# Changing a minibinder against an Endozoicomonas HIT family protein

The target is a HIT family protein from Endozoicomonas.

Target sequence: MFNHEPEGYPCPFCRILNSETEKKAEVLFETNSVFVCMPIHHKPASGPSLLIIPKQHVENIYDMDDSLLAELISLGKKMALAVKAAWKADGITLIQNNEPAGSQDVWHFHLHIKCRREGDNFWKAPMQRTAQALRKEWIDSFRRFMTGQSTPPVEDEA

Starting minibinder: SLDEVVEILDKDFYNSTDEEYDEYMEVIVEMYRDFIKNNDKDKEAFKDYLRKHVKNVPSIFQAFDTGDEFIGYLEEKLEEEEEQ

Computed backbone of the complex, before any changes:
């Protein structure tokens, strides 16, 4: 039984940051300290989800620096609004798991932003592979929404 | 082998075709089927087995959000095969 990462832990999130190819495919949004990606599986009745991940390798919430945690949760709000708008969520569930008894299986802090729909049976429904074409459509929709939020400055402002 | 399948999924799952992905996962489903026959359907034991015997299993757990979601996926695939 593992309560903490073993020595030599092959962290999948750190690998994304260190890989040129995986980073291009995985990272949808980032700051200096945090990045966002979309998993390759989803629950069909619920829709897509996002992961918000500190770039620093921090195992769980107990080891998170308070200012980094505050930045991460604020970005979580921004991502929840994006999920609602881009994919018309009926609700948003935020999940962060700590230790095996808390359902943590990857020893690097990550915050899930889950799209929810009425009647989606989210807690019992199994994950399914997101077909590559659908995943691309979801990523493109997210990027179009984020581009719309980053509209050029209004000319009459200056 | 299981190591090879997990490594391929870890390195190339955004670039795999849907057919390639399904082929790789069928190997894992078969291993799960054999494991639960021999271990009285102990799902937590399978996660521990993977942690002990497969180098890059954290990547597969990350791909499914949690190990429990991964097990649920495997069980769904087993049910689909039995319905055919």
């Amino acid at each position: 039984m593992f309560n903490h990462e073993p020595e030599g832990y092959p962290c999948p999130f750190c690998r994304i940051l260190n890989s040129e190819t995986e980073k291009k495919a995985e990272v949808l949004f980032e700051t200096n300290s945090v990045f966002v990606c979309m998993p390759i599986h989803h629950k069909p009745a619920s829709g897509p989800s996002l992961l918000i991940i500190p770039k620093q390798h921090v195992e769980n919430i107990y080891d998170m620096d308070d200012s980094l945690l505050a930045e991460l949760i604020s970005l979580g709000k921004k991502m929840a609004l994006a999920v609602k708008a881009a994919w018309k969520a009926d609700g948003i569930t935020l999940i962060q798991n700590n230790e095996p008894a808390g359902s943590q299986d990857v020893w690097h802090f990550h915050l899930h932003i889950k799209c929810r729909r009425e009647g989606d049976n989210f807690w019992k429904a199994p994950m399914q592979r997101t077909a590559q074409a659908l995943r691309k459509e979801w990523i493109d929709s997210f990027r179009r929404f984020m581009t719309g939020q980053s509209t050029p400055p209004v000319e009459d402002e200056a | 082998s299981l190591d090879e399948v997990v490594e391929i999924l870890d390195k190339d799952f955004y670039n795999s075709t849907d057919e390639e992905y399904d082929e790789y996962m069928e190997v894992i489903v078969e291993m799960y089927r054999d494991f639960i026959k021999n271990n009285d359907k102990d799902k937590e034991a399978f996660k521990d087995y993977l942690r002990k015997h497969v180098k890059n299993v954290p990547s597969i757990f990350q791909a499914f959000d949690t190990g429990d979601e991964f097990i649920g996926y495997l069980e769904e695939k087993l049910e689909e095969e039995e319905e055919q």

All structures and binding effects described here come from computation and are not experimental findings.

Mutant 1. What does P58D/Q62F do to the starting design? Prediction: the pair is harmful. Binder P58 rests against target Y9, P10 and P12, while D58 hydrogen-bonds to Y9 and keeps P12 but gives up P10. Next along that helix, F62 retains the glutamine's contacts with target P12 and F13 and also reaches I16 and L51. Putting a charge on a largely nonpolar patch may outweigh the extra packing, though either change could be responsible. The starting sequence remains the working design.

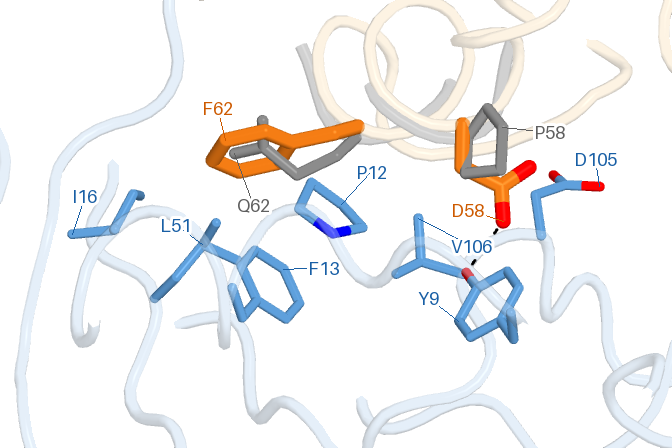
P58D/Q62F near target Y9, P12, F13, I16 and L51, with old side chains in gray, new ones in orange and target residues in blue. The close-ups each come from a single predicted structure, whose polar contacts are dashed; only those that persist from model to model count as bonds in the text.

Mutant 2. How does Y14D fare, in a binder loop? Prediction: it is helpful. The tyrosine lies against target E26, with a backbone hydrogen bond to Q132. With aspartate the binder shifts, and D14 sits against target T21 and R15, forming a salt bridge with the arginine. Binder D12 replaces D10 as another partner for R15, and binder N15 hydrogen-bonds to the backbone of target E20 and E22. An acidic loop seems to suit this positively charged spot. Y14D enters the working design.

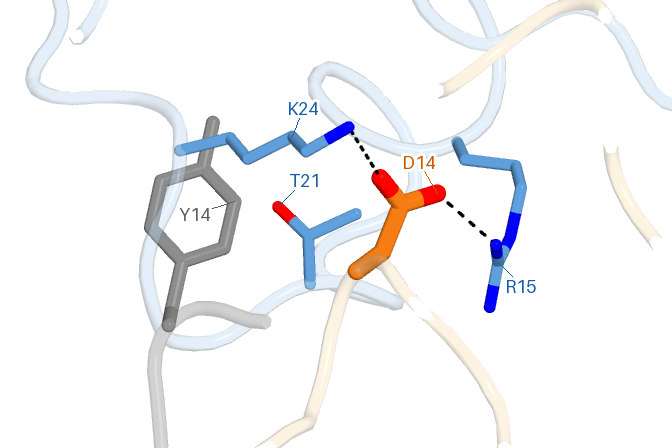
Y14D with target R15, T21 and K24, the old binder overlaid on the new pose.

Mutant 3. What comes of T66S/G72M? Prediction: together they are helpful. Binder position 66, in a loop, only grazes the target as either threonine or serine. Helical G72 hardly reaches target P126, whereas M72 lies along K124, A125 and P126. Methionine offers a flexible nonpolar surface and suits a helix better than glycine, so it is a plausible source of the gain, but neither change is tested alone. Both are kept, making the working design Y14D/T66S/G72M.

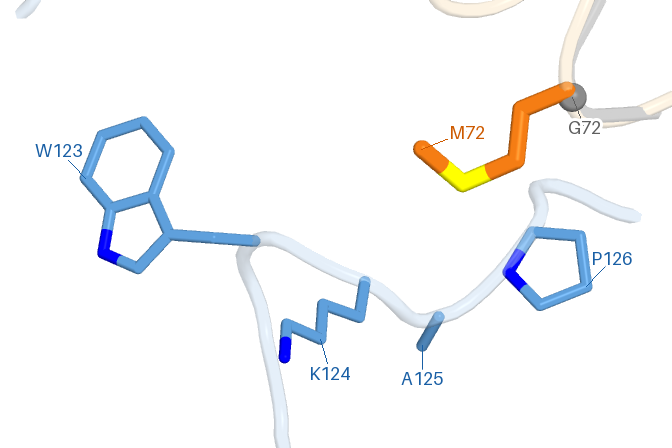
G72M beside target W123, K124, A125 and P126.

Mutant 4. What happens with A63L? Prediction: this change is very harmful. Binder A63, in a helix, touches target I40 and makes a backbone hydrogen bond to H41. Leucine keeps both and adds packing on H41, but binder N15 loses its bond to target E20. The site may be too tight to take a larger side chain without disturbing the fit elsewhere. Alanine stays.

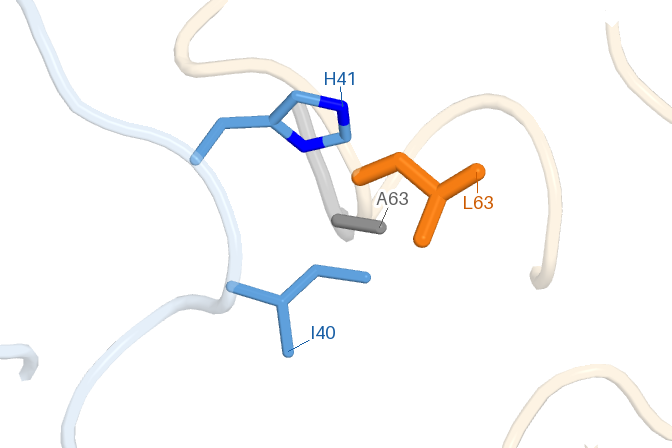
A63L next to target I40 and H41.

Mutant 5. And E76F, near the binder's C-terminus? Prediction: it is harmless, with no clear gain either. Glutamate and phenylalanine both lean on target P126 from the binder's last helix. An aromatic ring can pair well with proline, but here it finds no new partner. The working design keeps E76.

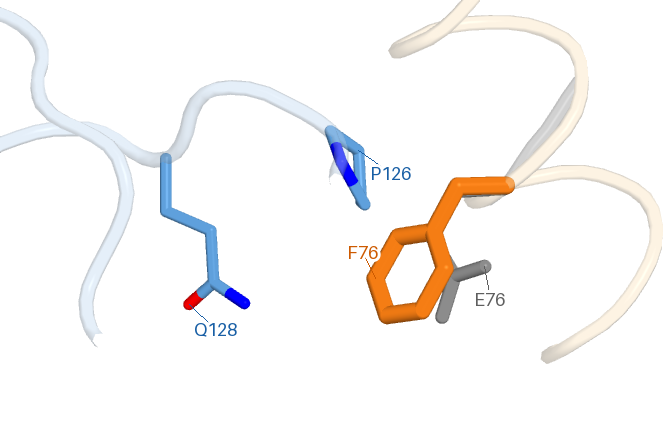
E76F with target P126 and Q128.

Mutant 6. What is the effect of S59V? Prediction: the swap is highly harmful. Both side chains only brush target P12 and R15, yet binder D14 loses its salt bridge to R15 and its contact with T21. Valine is branched, poorly suited to a helix and unable to hydrogen-bond through its side chain, so it may unsettle the region around the arginine. Serine is retained.

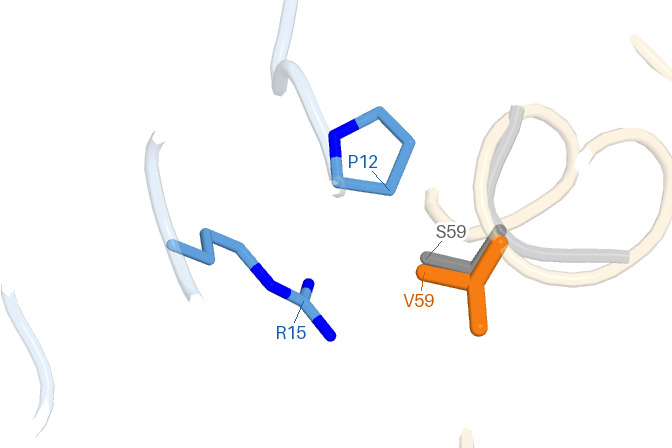
S59V near target P12 and R15.

Mutant 7. Where does N56R/P58G lead? Prediction: to a harmful result. Binder N56, in a loop, has no lasting target contact, while R56 touches target P10 but brings its positive charge close to R15. Glycine at binder 58 lacks the proline ring and only skims target Y9, P12 and V106. Binder D14 also loses its bridge to R15. Repulsion and lost packing could each contribute, and neither change is kept.

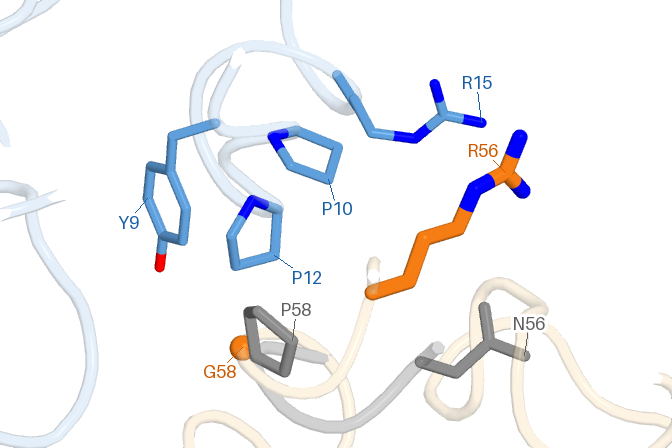
N56R/P58G with target Y9, P10, P12 and R15.

Mutant 8. What about Y49D, in the binder's third helix? Prediction: it proves very harmful. Neither residue holds a steady contact with the target, so direct interactions do not explain this. The tyrosine may support the binder's own fold, a job that a small charged residue would do poorly. Farther away, binder D12 loses its bridge to target R15, and D14 its bridge to K23. Tyrosine stays.

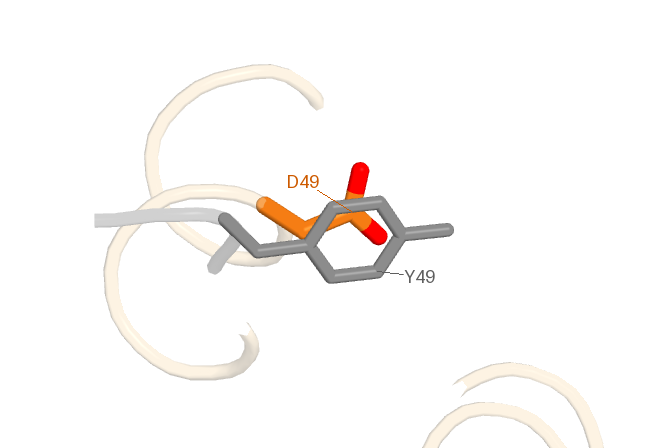
Y49D, with no target residue close enough to draw.

Mutant 9. How does V54I compare with the working design? Prediction: the change is harmful. This binder loop position makes no consistent target contact with either side chain, and the cause is unclear. The extra bulk might alter packing within the binder, since its D12, D14 and N15 lose contacts with target R15, T21 and E20, respectively. Valine is kept.

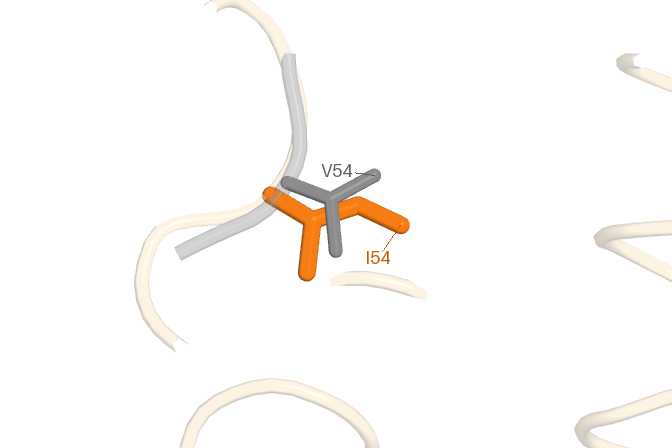
V54I, with no target residue within drawing range.

Mutant 10. What does K55S/G67I bring? Prediction: the combination is strongly harmful. Binder loop position 55 has no steady target contact before or after. G67, at the start of the last helix, makes a backbone hydrogen bond to target D105, which isoleucine preserves while pressing against that aspartate. A bulky nonpolar group beside a carboxylate may be a poor match, though this mutant cannot separate the two changes. Both are dropped.

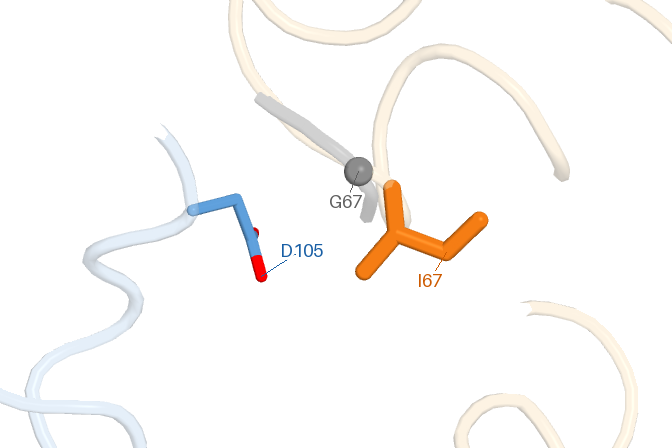
G67I beside target D105.

Mutant 11. What if the pair is S16I/G67I? Prediction: this is very harmful too. Binder S16, in a loop, has no regular partner on the target, while I16 gains a backbone hydrogen bond to Q132. Binder I67 again lies against target D105. Meanwhile, binder D12 and D14 both lose their salt bridges to target R15, which may cost more than the new bond provides. The working design is unchanged.

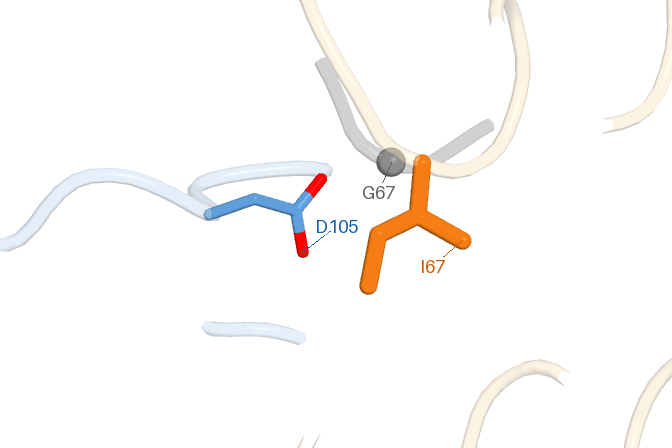
G67I and target D105 in the S16I/G67I mutant.

Mutant 12. How does P58G/G67I turn out? Prediction: severely harmful. Binder G58 gives up the proline's packing on target Y9, P10 and P12, and I67 contacts target D105 as before. The binder shifts, and its D14 loses the bridges to target R15 and K23. Every pairing with G67I brings a large predicted loss, which casts suspicion on the isoleucine, although it is never tested alone. Neither change is adopted.

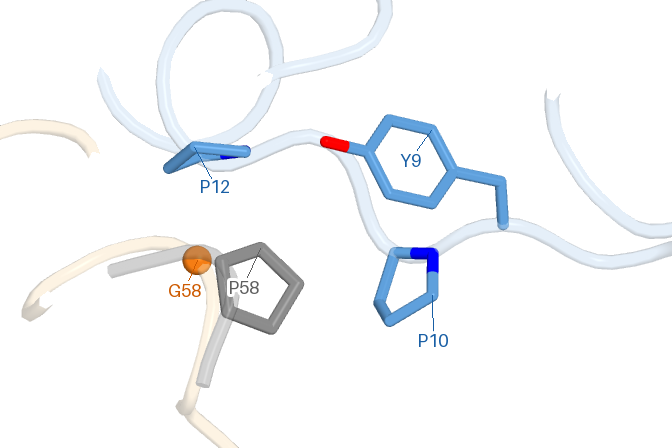
P58G with target Y9, P10 and P12.

Mutant 13. What does K55S do by itself? Prediction: it is harmful. The binder's lysine has no steady target contact, and serine just grazes target P10. Binder D22 and R51 even gain salt bridges to target R129 and D105, so the contacts do not account for the decline. The loss is smaller than with K55S/G67I, suggesting that G67I adds a cost of its own. Lysine stays.

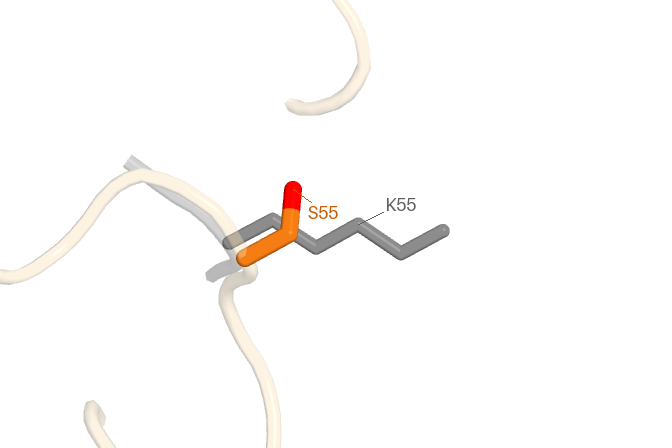
K55S, with no target residue near enough to show.

Mutant 14. What follows from F13D/A63L? Prediction: a very harmful outcome. Binder loop position 13 has no stable target contact as phenylalanine or aspartate. L63 keeps the alanine's contact with target I40 and backbone bond to H41, but binder N15 loses its bonds to target E20 and E22. A63L alone already gives a large predicted loss, so little can be concluded about F13D. Both are discarded.

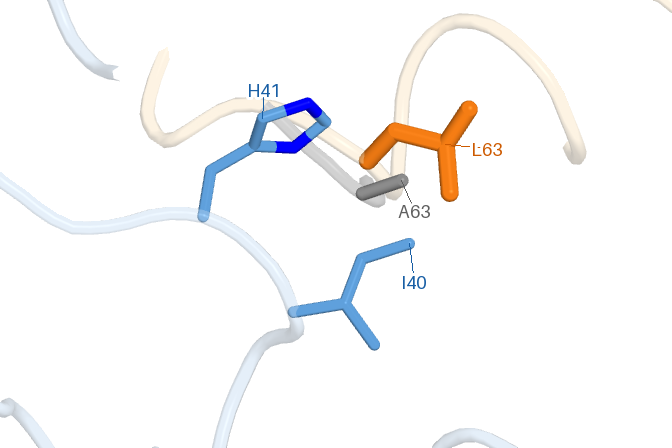
A63L with target I40 and H41 in the F13D/A63L mutant.

Mutant 15. What is the result of Y49D/E76F? Prediction: the pair is highly harmful. Binder D49, like the tyrosine, makes no steady target contact, and F76 touches target P126 just as glutamate does. Binder N15 again lets go of target E20 and E22. Since E76F alone is harmless and Y49D alone is very harmful, Y49D is the likely cause. The working design stands.

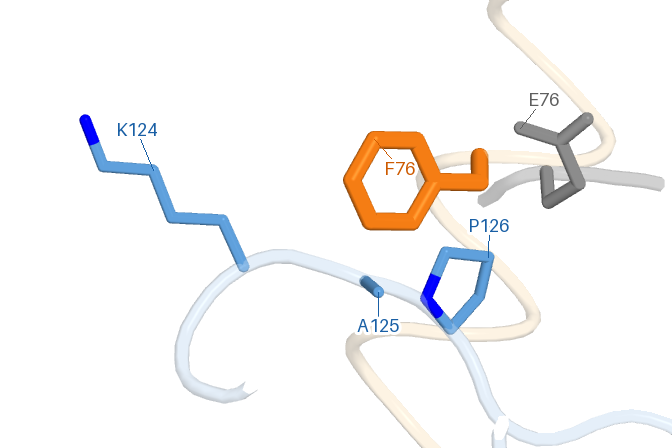
E76F with target K124, A125 and P126.

The best design overall is mutant 3, carrying Y14D/T66S/G72M. It is predicted to bind far better than the starting design, with a confidently modelled interface.

Final sequence: SLDEVVEILDKDFDNSTDEEYDEYMEVIVEMYRDFIKNNDKDKEAFKDYLRKHVKNVPSIFQAFDSGDEFIMYLEEKLEEEEEQ

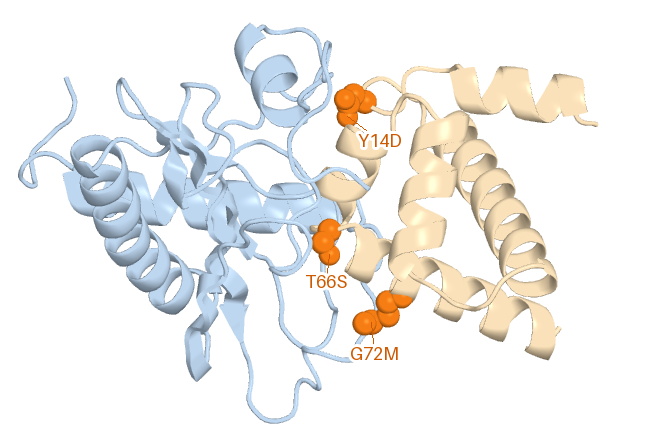
The final complex, with the target in pale blue, the binder in pale orange and side chains that differ from the start as orange spheres.

So what does this target want? The predictions favor an acidic binder loop, with D12 and D14 pairing with target R15, D14 also reaching K23, and N15 bonding to the backbone of E20 and E22. Many harmful mutants loosen this network, even from a distance. They also favor proline at binder 58 against target Y9, P10 and P12, small residues at binder 59, 63 and 67, and methionine at 72 along target K124 to P126, with the caveat that it comes paired with S66. Position 76 accepts glutamate or phenylalanine.

Other modelled contacts go untested on their own: binder Y21 and F64 rest on target H41, and binder D18, K47, D65 and E69 form salt bridges with target R129, D105, K114 and K43, respectively.

The predictions argue against added bulk at binder 63, valine at 59 and, less certainly, isoleucine at 67 or a positive charge near target R15. They also favor leaving binder Y49, V54 and K55 alone, even though none has a steady contact with the target.